# Design review: a nanobody against a DUF4326 protein

The target was a DUF4326 domain-containing protein from Pseudomonadota, possibly a single domain of it. Its site combined largely hydrophobic strands with a helical patch of nonpolar and charged residues, bordered by loops.

Target sequence: MSRPVRVQLSRQKGWRMPPNTVKVDRTSKWGNSHRIGDDIIVFGGAKAVEVLRNIDAAQAVEAFRTDAARLPPTVWERLRGKNLACWCKIGSPCHADVLLELANAPAQPPGAET

Starting nanobody: EVQLVESGGGLVQPGGSLTLSCAASGFTGDILVIAWYRQAPGKKRELVAGVLSDGGTIYMDSVKGRFTISRDNAKNSVYLQMNSLRAEDTAVYYCAAKELEDYLKKYWGQGTLVTVSS

Computed backbone of the complex, before any changes:
Amino acid sequence: MSRPVRVQLSRQKGWRMPPNTVKVDRTSKWGNSHRIGDDIIVFGGAKAVEVLRNIDAAQAVEAFRTDAARLPPTVWERLRGKNLACWCKIGSPCHADVLLELANAPAQPPGAET
Amino acid sequence: EVQLVESGGGLVQPGGSLTLSCAASGFTGDILVIAWYRQAPGKKRELVAGVLSDGGTIYMDSVKGRFTISRDNAKNSVYLQMNSLRAEDTAVYYCAAKELEDYLKKYWGQGTLVTVSS
Repeated sequence: MSRPVRVQLSRQKGWRMPPNTVKVDRTSKWGNSHRIGDDIIVFGGAKAVEVLRNIDAAQAVEAFRTDAARLPPTVWERLRGKNLACWCKIGSPCHADVLLELANAPAQPPGAET
Repeated sequence: EVQLVESGGGLVQPGGSLTLSCAASGFTGDILVIAWYRQAPGKKRELVAGVLSDGGTIYMDSVKGRFTISRDNAKNSVYLQMNSLRAEDTAVYYCAAKELEDYLKKYWGQGTLVTVSS
């Protein structure tokens, strides 16, 4: 039973994207609009809670997580069960990890008893 | 389909004033925030000021007391009143927005140039 994983894109000659993999880098609609070095507004719900300046990679990913968590679960359905590829080094903070969590979360059934 | 159009940039002497406008169109839902950013040559783009959906405002420290952001909901416009301008305020100013229902997207205008020079 294999779980979907994060994949690192490569420009090496001969490298091929694994099967069942979706690219989620900045060229896709799934990309993280928060870049290292940005100034950003952090929201808690609909209210601003702070401003961060000159952000690092972990802050960019957490800002992405906050933004993404506000969207309906149906947004992530096409990513469910798929590996997610981005340029970030494996082991480094990456919004692809957030997308893996959101896309593969258990669906809550109607009525909750089922 | 969301569009943001900036206007009001120009050349001004130190100590002068300018008002920037951001005309917004194409929104289908509530706007979470509209903000002004600026980018000086050779520098990273920085947040200058923002106006939130509840009317709250945010300012970077170096512009507090000199700049005022306001929103006119009837005209779908956001204004940045810039007073006591300094050479360090020279930059391209960008209007940016996020909608409540599509938090992954930031919308950006094309920018308006402000030059503060004697």

Numbering is sequential along each chain and follows no antibody scheme. All structures and the effects of all changes were computed, not measured. Each candidate was built on and compared with the reference, the best design up to that point.

## L32G, L52I and L104Y

Binder Leu32 (CDR1) and Leu52 (CDR2) touched target Phe43, while binder Leu104 (CDR3) sat among target Phe64, Asp67, Ala68, Leu71 and Trp76. Our calculations indicated that L32G, L52I and L104Y together disfavored complex formation. The pose shifted, Gly32 lost contact, and Tyr104 lay against target Lys29, suggesting that the hydrophobic pocket did not accommodate its polar-tipped ring.

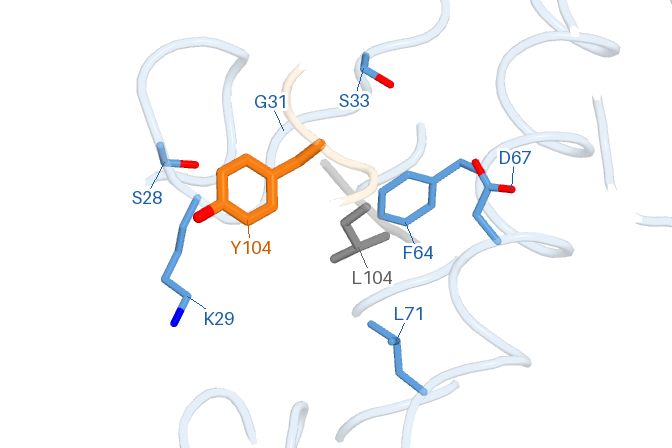
L104Y, with the old side chain gray, the new one orange, and target residues including Lys29, Phe64 and Leu71 blue. Throughout, dashed lines are the polar contacts of just the one model drawn; only those that persist from model to model count as bonds in the text.

## L32M

Binder Leu32 rested on target Phe43 and Ala46. Under L32M, predicted affinity hardly moved, and the reference stood. Methionine kept only Phe43, so the Ala46 contact probably mattered little.

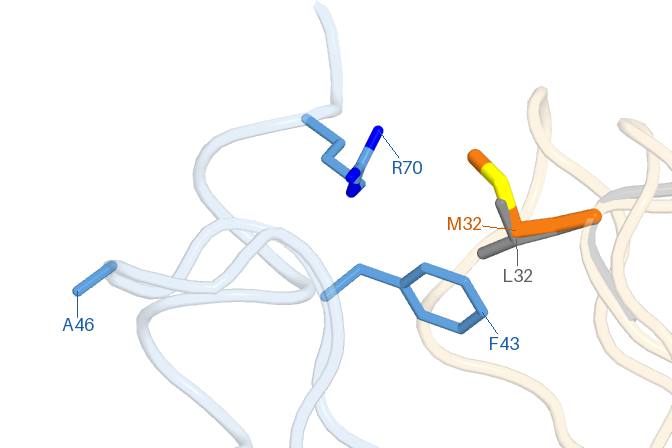
L32M with target Phe43, Ala46 and Arg70.

## L32M, I58F and Y103N

L32M, beside target Phe43, was combined with I58F and Y103N. Binder Ile58 (CDR2) had covered target Ile41 and Val51; binder Tyr103 (CDR3) had touched target Asp67 and hydrogen-bonded to Arg70. The combination hurt modelled binding. Phe58 kept its partners and Asn103 bonded to the Asp67 backbone, which perhaps did not make up for the lost ring.

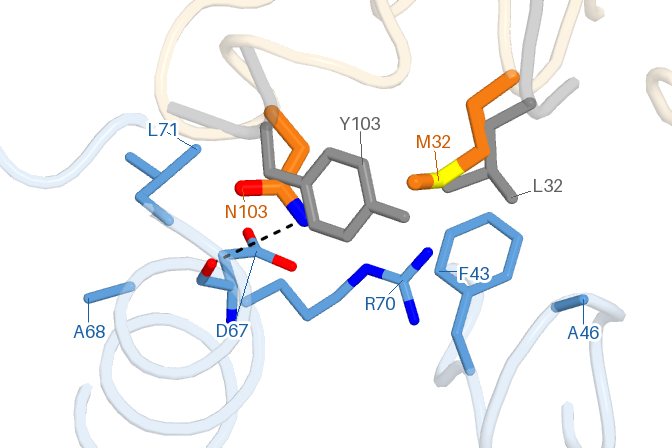
Y103N and L32M with target Phe43, Asp67 and Arg70.

## K98V, Y103H and K106M

In CDR3, Lys98 formed a salt bridge with target Asp67, Tyr103 lay against target Asp67 and Arg70, and Lys106 grazed target Ser33. Given K98V, Y103H and K106M, predicted binding dropped. The binder could not be placed reliably, so the removed salt bridge remained only a possible cause.

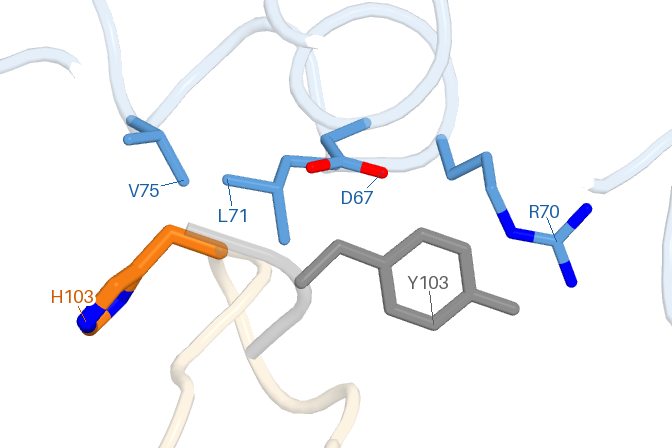
Y103H laid onto the reference pose, with target Asp67, Arg70 and Leu71.

## L100H

Binder Leu100, in CDR3, only brushed target Arg70. The computed effect of L100H was essentially null, and it was not kept. Histidine found no lasting partner, as might be expected at the interface edge.

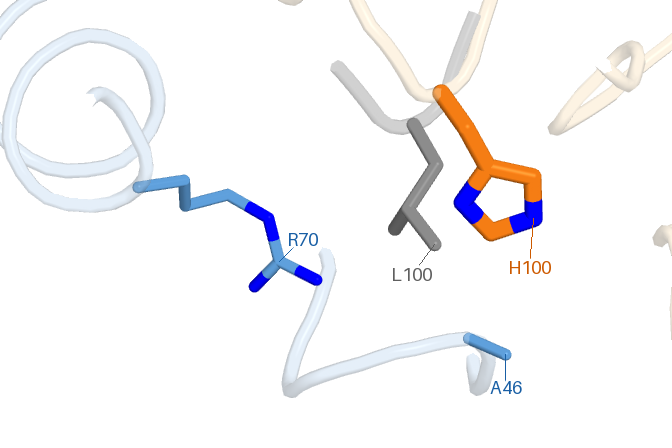
L100H with target Ala46 and Arg70.

## L32M, G56T and I58V

Binder Leu32 touched target Phe43 and Ala46, Gly56 in CDR2 had no stable partner, and binder Ile58 covered target Ile41 and Val51. Calculations indicated that L32M, G56T and I58V favored complex formation, and this candidate became the reference.

Val58 kept the same partners, Thr56 skimmed target Val49, and binder Leu52 and Tyr37 gained target Val49 and Asp39, respectively, although some other contacts lapsed. Since L32M alone had been neutral, a better CDR2 fit along the strands seemed likely, but neither CDR2 change was isolated.

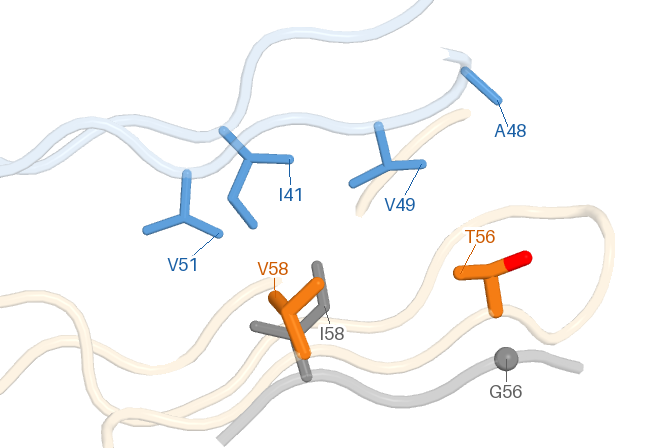
I58V and G56T with target Ile41, Val49 and Val51.

## Y103F

Binder Tyr103 lay against target Asp67 and Arg70. Under Y103F, predicted affinity held steady, and tyrosine stayed. Phenylalanine kept both partners and reached target Phe43, suggesting that the hydroxyl was dispensable.

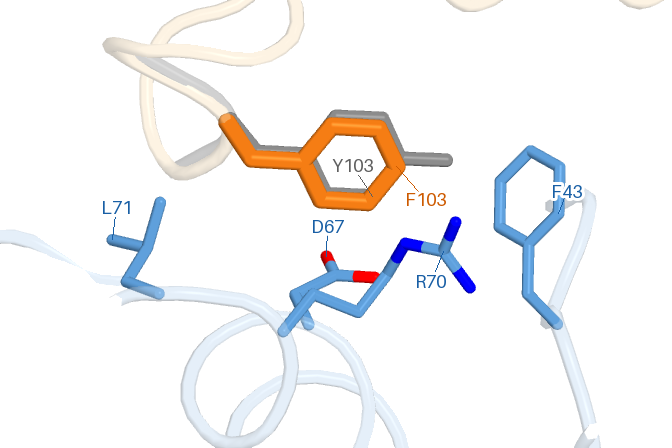
Y103F with target Phe43, Asp67 and Arg70.

## V58Y, Y103N and K106T

The binder's Val58 covered target Ile41 and Val51, its Tyr103 met target Asp67 and Arg70, and its Lys106 grazed target Ser33 and Ile40. V58Y, Y103N and K106T hurt computed binding. The new residues hydrogen-bonded to target Arg53, the Asp67 backbone and Ser33, respectively, but Tyr58 lost Ile41 and Asn103 lost Arg70. Polar bonds, which compete with water, may have been a poor exchange for that packing.

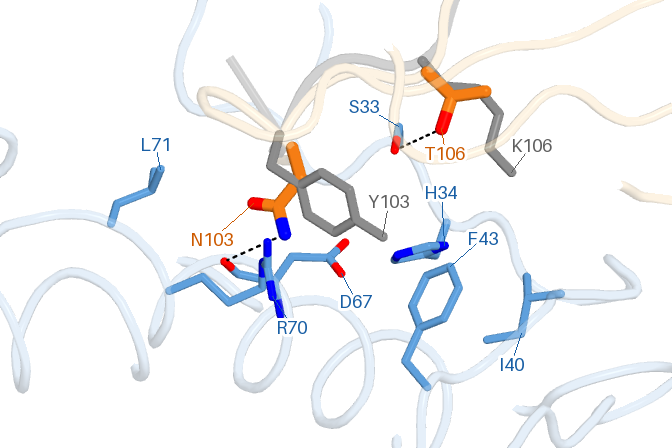
Y103N and K106T with target Ser33, Asp67 and Arg70.

## L100Q

Binder Leu100 now brushed target Leu71. Given L100Q, predicted binding rose, and the change was carried forward. Glutamine touched Leu71 just as lightly, while binder Val33 took over from Met32 against target Phe43. These contacts did not clearly explain the gain.

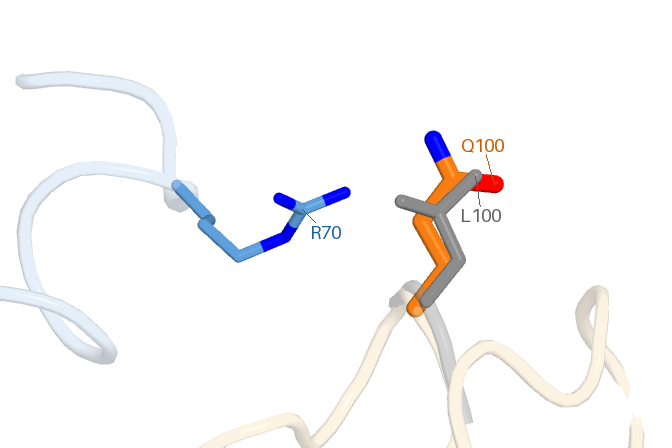
L100Q with target Arg70.

## V33I, D54N and D102N

Binder Val33 (CDR1) sat on target Ile41 and Phe43, binder Asp54 (CDR2) grazed Phe43, and binder Asp102 (CDR3) had no regular partner. The computed effect of V33I, D54N and D102N was favorable, and all three entered the reference.

Ile33 kept both partners, binder Asn54 settled against Phe43, and binder Leu52 reached Ile41; Asn102 remained unengaged. Fuller packing and less charge beside the hydrophobic strand may have helped, but the contributions were not separated.

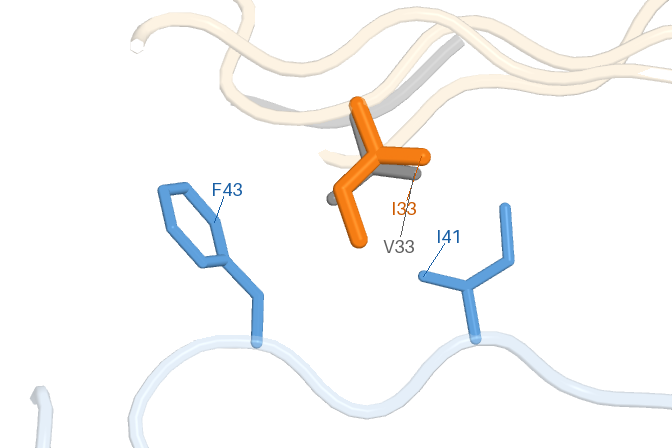
V33I with target Ile41 and Phe43.

## M32D

Binder Met32 lightly touched target Phe43 and Arg70. Our calculations indicated that M32D disfavored complex formation. Aspartate gained a salt bridge to Arg70 but pressed against Phe43, and binder Leu52 lost target Ile41. Stripping water from a carboxylate beside that ring may have cost more than the bridge returned.

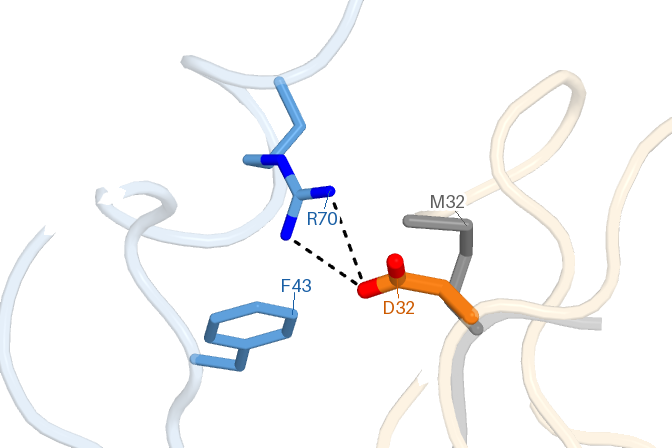
M32D with target Phe43 and Arg70.

## G29S, N54D and Y103L

The binder's Gly29 (CDR1) had no consistent partner, its Asn54 touched target Phe43, and its Tyr103 spanned target Asp67, Arg70 and Leu71. Under G29S, N54D and Y103L, predicted affinity moved downward. Neither Ser29 nor Asp54 engaged the target, and Leu103 kept only Arg70. Both the restored charge and the missing ring were plausible causes.

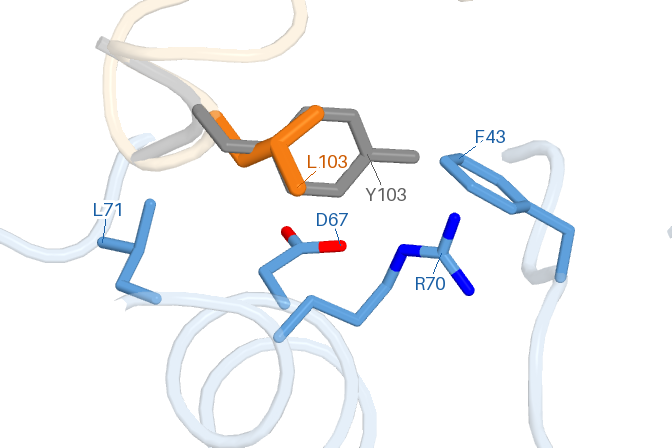
Y103L with target Asp67, Arg70 and Leu71.

## S53L, V58W and Y103W

The binder's Ser53 (CDR2) skimmed target Phe43, its Val58 covered target Ile41 and Val51, and its Tyr103 lay on the helical patch. S53L, V58W and Y103W hurt modelled binding severely. Leu53 found no partner, Trp58 traded Ile41 for target Arg53, and Trp103 traded target Leu71 for Phe43. Binder Leu52 and Asn54 also lost strand contacts, suggesting that the added bulk unseated CDR2.

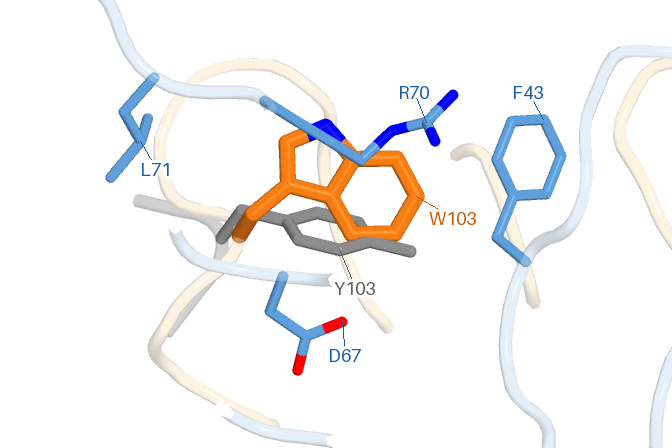
Y103W with target Phe43, Asp67 and Arg70.

## M32L, T56S and Y103L

The binder's Met32 brushed target Phe43 and Arg70, its Thr56 touched target Val49, and its Tyr103 spanned target Asp67, Arg70 and Leu71. Given M32L, T56S and Y103L, predicted binding fell. Leu32 made firmer contact, but Ser56 lost Val49, Leu103 lost Leu71, and binder Leu104 lost its backbone hydrogen bond to target Ser33. The smaller side chains probably loosened both patches.

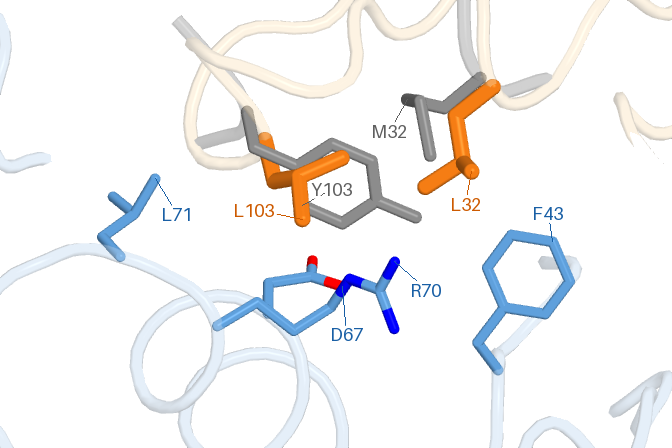
Y103L and M32L with target Phe43, Arg70 and Leu71.

## L52M, K98H and L104Q

The binder's Leu52 covered target Ile41, Phe43 and Val49, its Lys98 paired with target Asp67, and its Leu104 filled the hydrophobic pocket. The computed effect of L52M, K98H and L104Q was unfavorable. Met52 kept its partners, but the salt bridge vanished and Gln104 left the pocket for target Lys29, Trp30 and Gly31. Either CDR3 loss could have explained the decline.

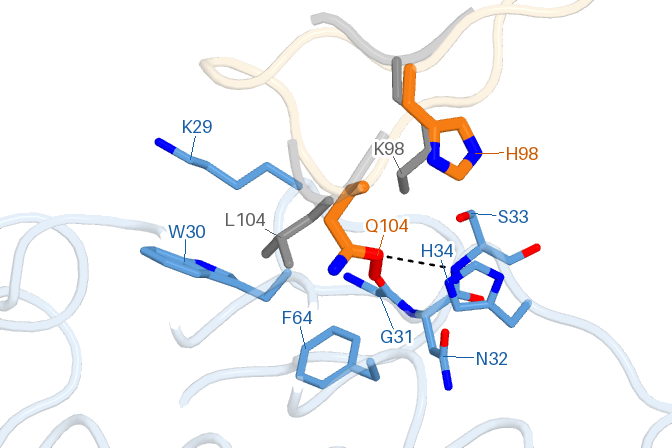
L104Q and K98H with target Lys29, Trp30, His34 and Phe64.

## L52I, T56V and Y59R

In CDR2, Leu52 covered target Ile41, Phe43 and Val49, Thr56 shared Val49, and Tyr59 grazed target Arg53. Calculations indicated that L52I, T56V and Y59R were about neutral toward complex formation, so the reference stood. Contacts were unchanged, suggesting that the strands tolerated similarly sized replacements at 52 and 56.

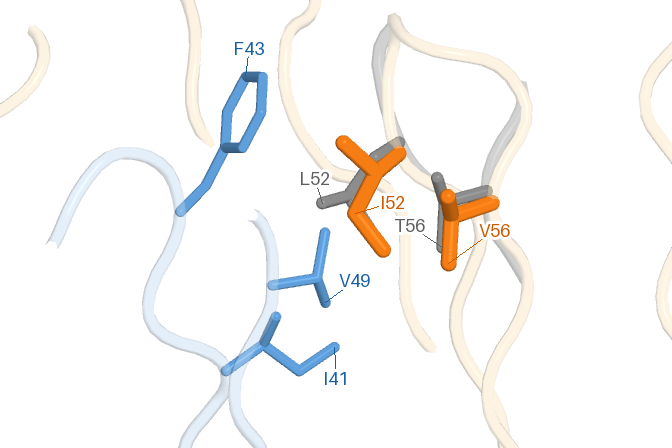
L52I and T56V with target Ile41, Phe43 and Val49.

## M32Y, T56M and Y103R

The binder's Met32 skimmed target Phe43 and Arg70, its Thr56 met target Val49, and its Tyr103 spanned target Asp67, Arg70 and Leu71. Under M32Y, T56M and Y103R, predicted affinity moved downward. Tyr32 hydrogen-bonded to Asp67, Met56 added target Lys47, and Arg103 bonded to the Phe43 backbone. However, Arg103 also approached target Arg70, and their repulsion may have outweighed these gains.

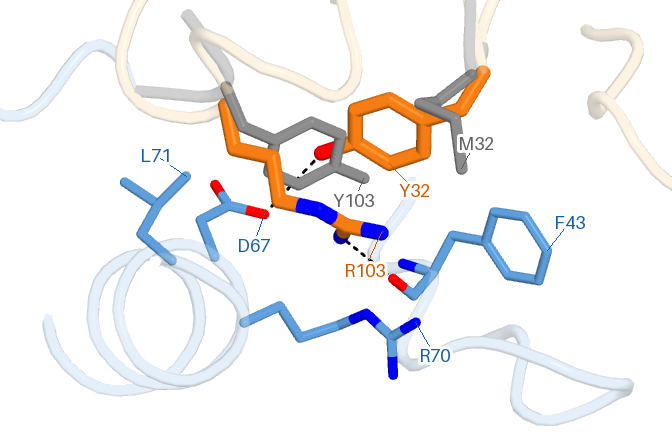
Y103R and M32Y with target Phe43, Asp67 and Arg70.

## What this target wants from a binder

The best design carried L32M, V33I, D54N, G56T, I58V, L100Q and D102N. It was predicted to bind far better than the start, with a confidently modelled interface.

Final sequence: EVQLVESGGGLVQPGGSLTLSCAASGFTGDIMIIAWYRQAPGKKRELVAGVLSNGTTVYMDSVKGRFTISRDNAKNSVYLQMNSLRAEDTAVYYCAAKEQENYLKKYWGQGTLVTVSS

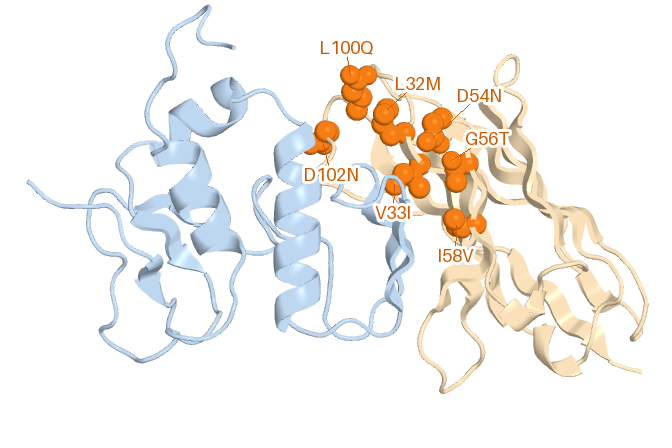
The final complex, with the target pale blue, the binder pale orange and the changed side chains as orange spheres.

Over target Ile41, Phe43, Val49 and Val51, the predictions favored modestly sized, uncharged binder residues: Ile33, Leu52, Asn54, Thr56 and Val58. Framework Leu47 extended this surface and made backbone hydrogen bonds with target Asp39 and Arg53, while framework Tyr37 and Lys44 bonded to target Asp39 and Asn54, respectively.

At the helical patch, they favored binder Leu104 in the pocket lined by target Phe64, Leu71 and Trp76, binder Lys98 opposite target Asp67, and tyrosine or phenylalanine at 103. Glutamine was preferred at the peripheral position 100.

They disfavored aspartate at binder position 32. Aromatics at 58, tyrosine or glutamine at 104, loss of Lys98 and the other replacements tried at 103 also looked worth avoiding, although each was tested only in combination. New hydrogen bonds or salt bridges often failed to improve predicted binding when existing packing was lost.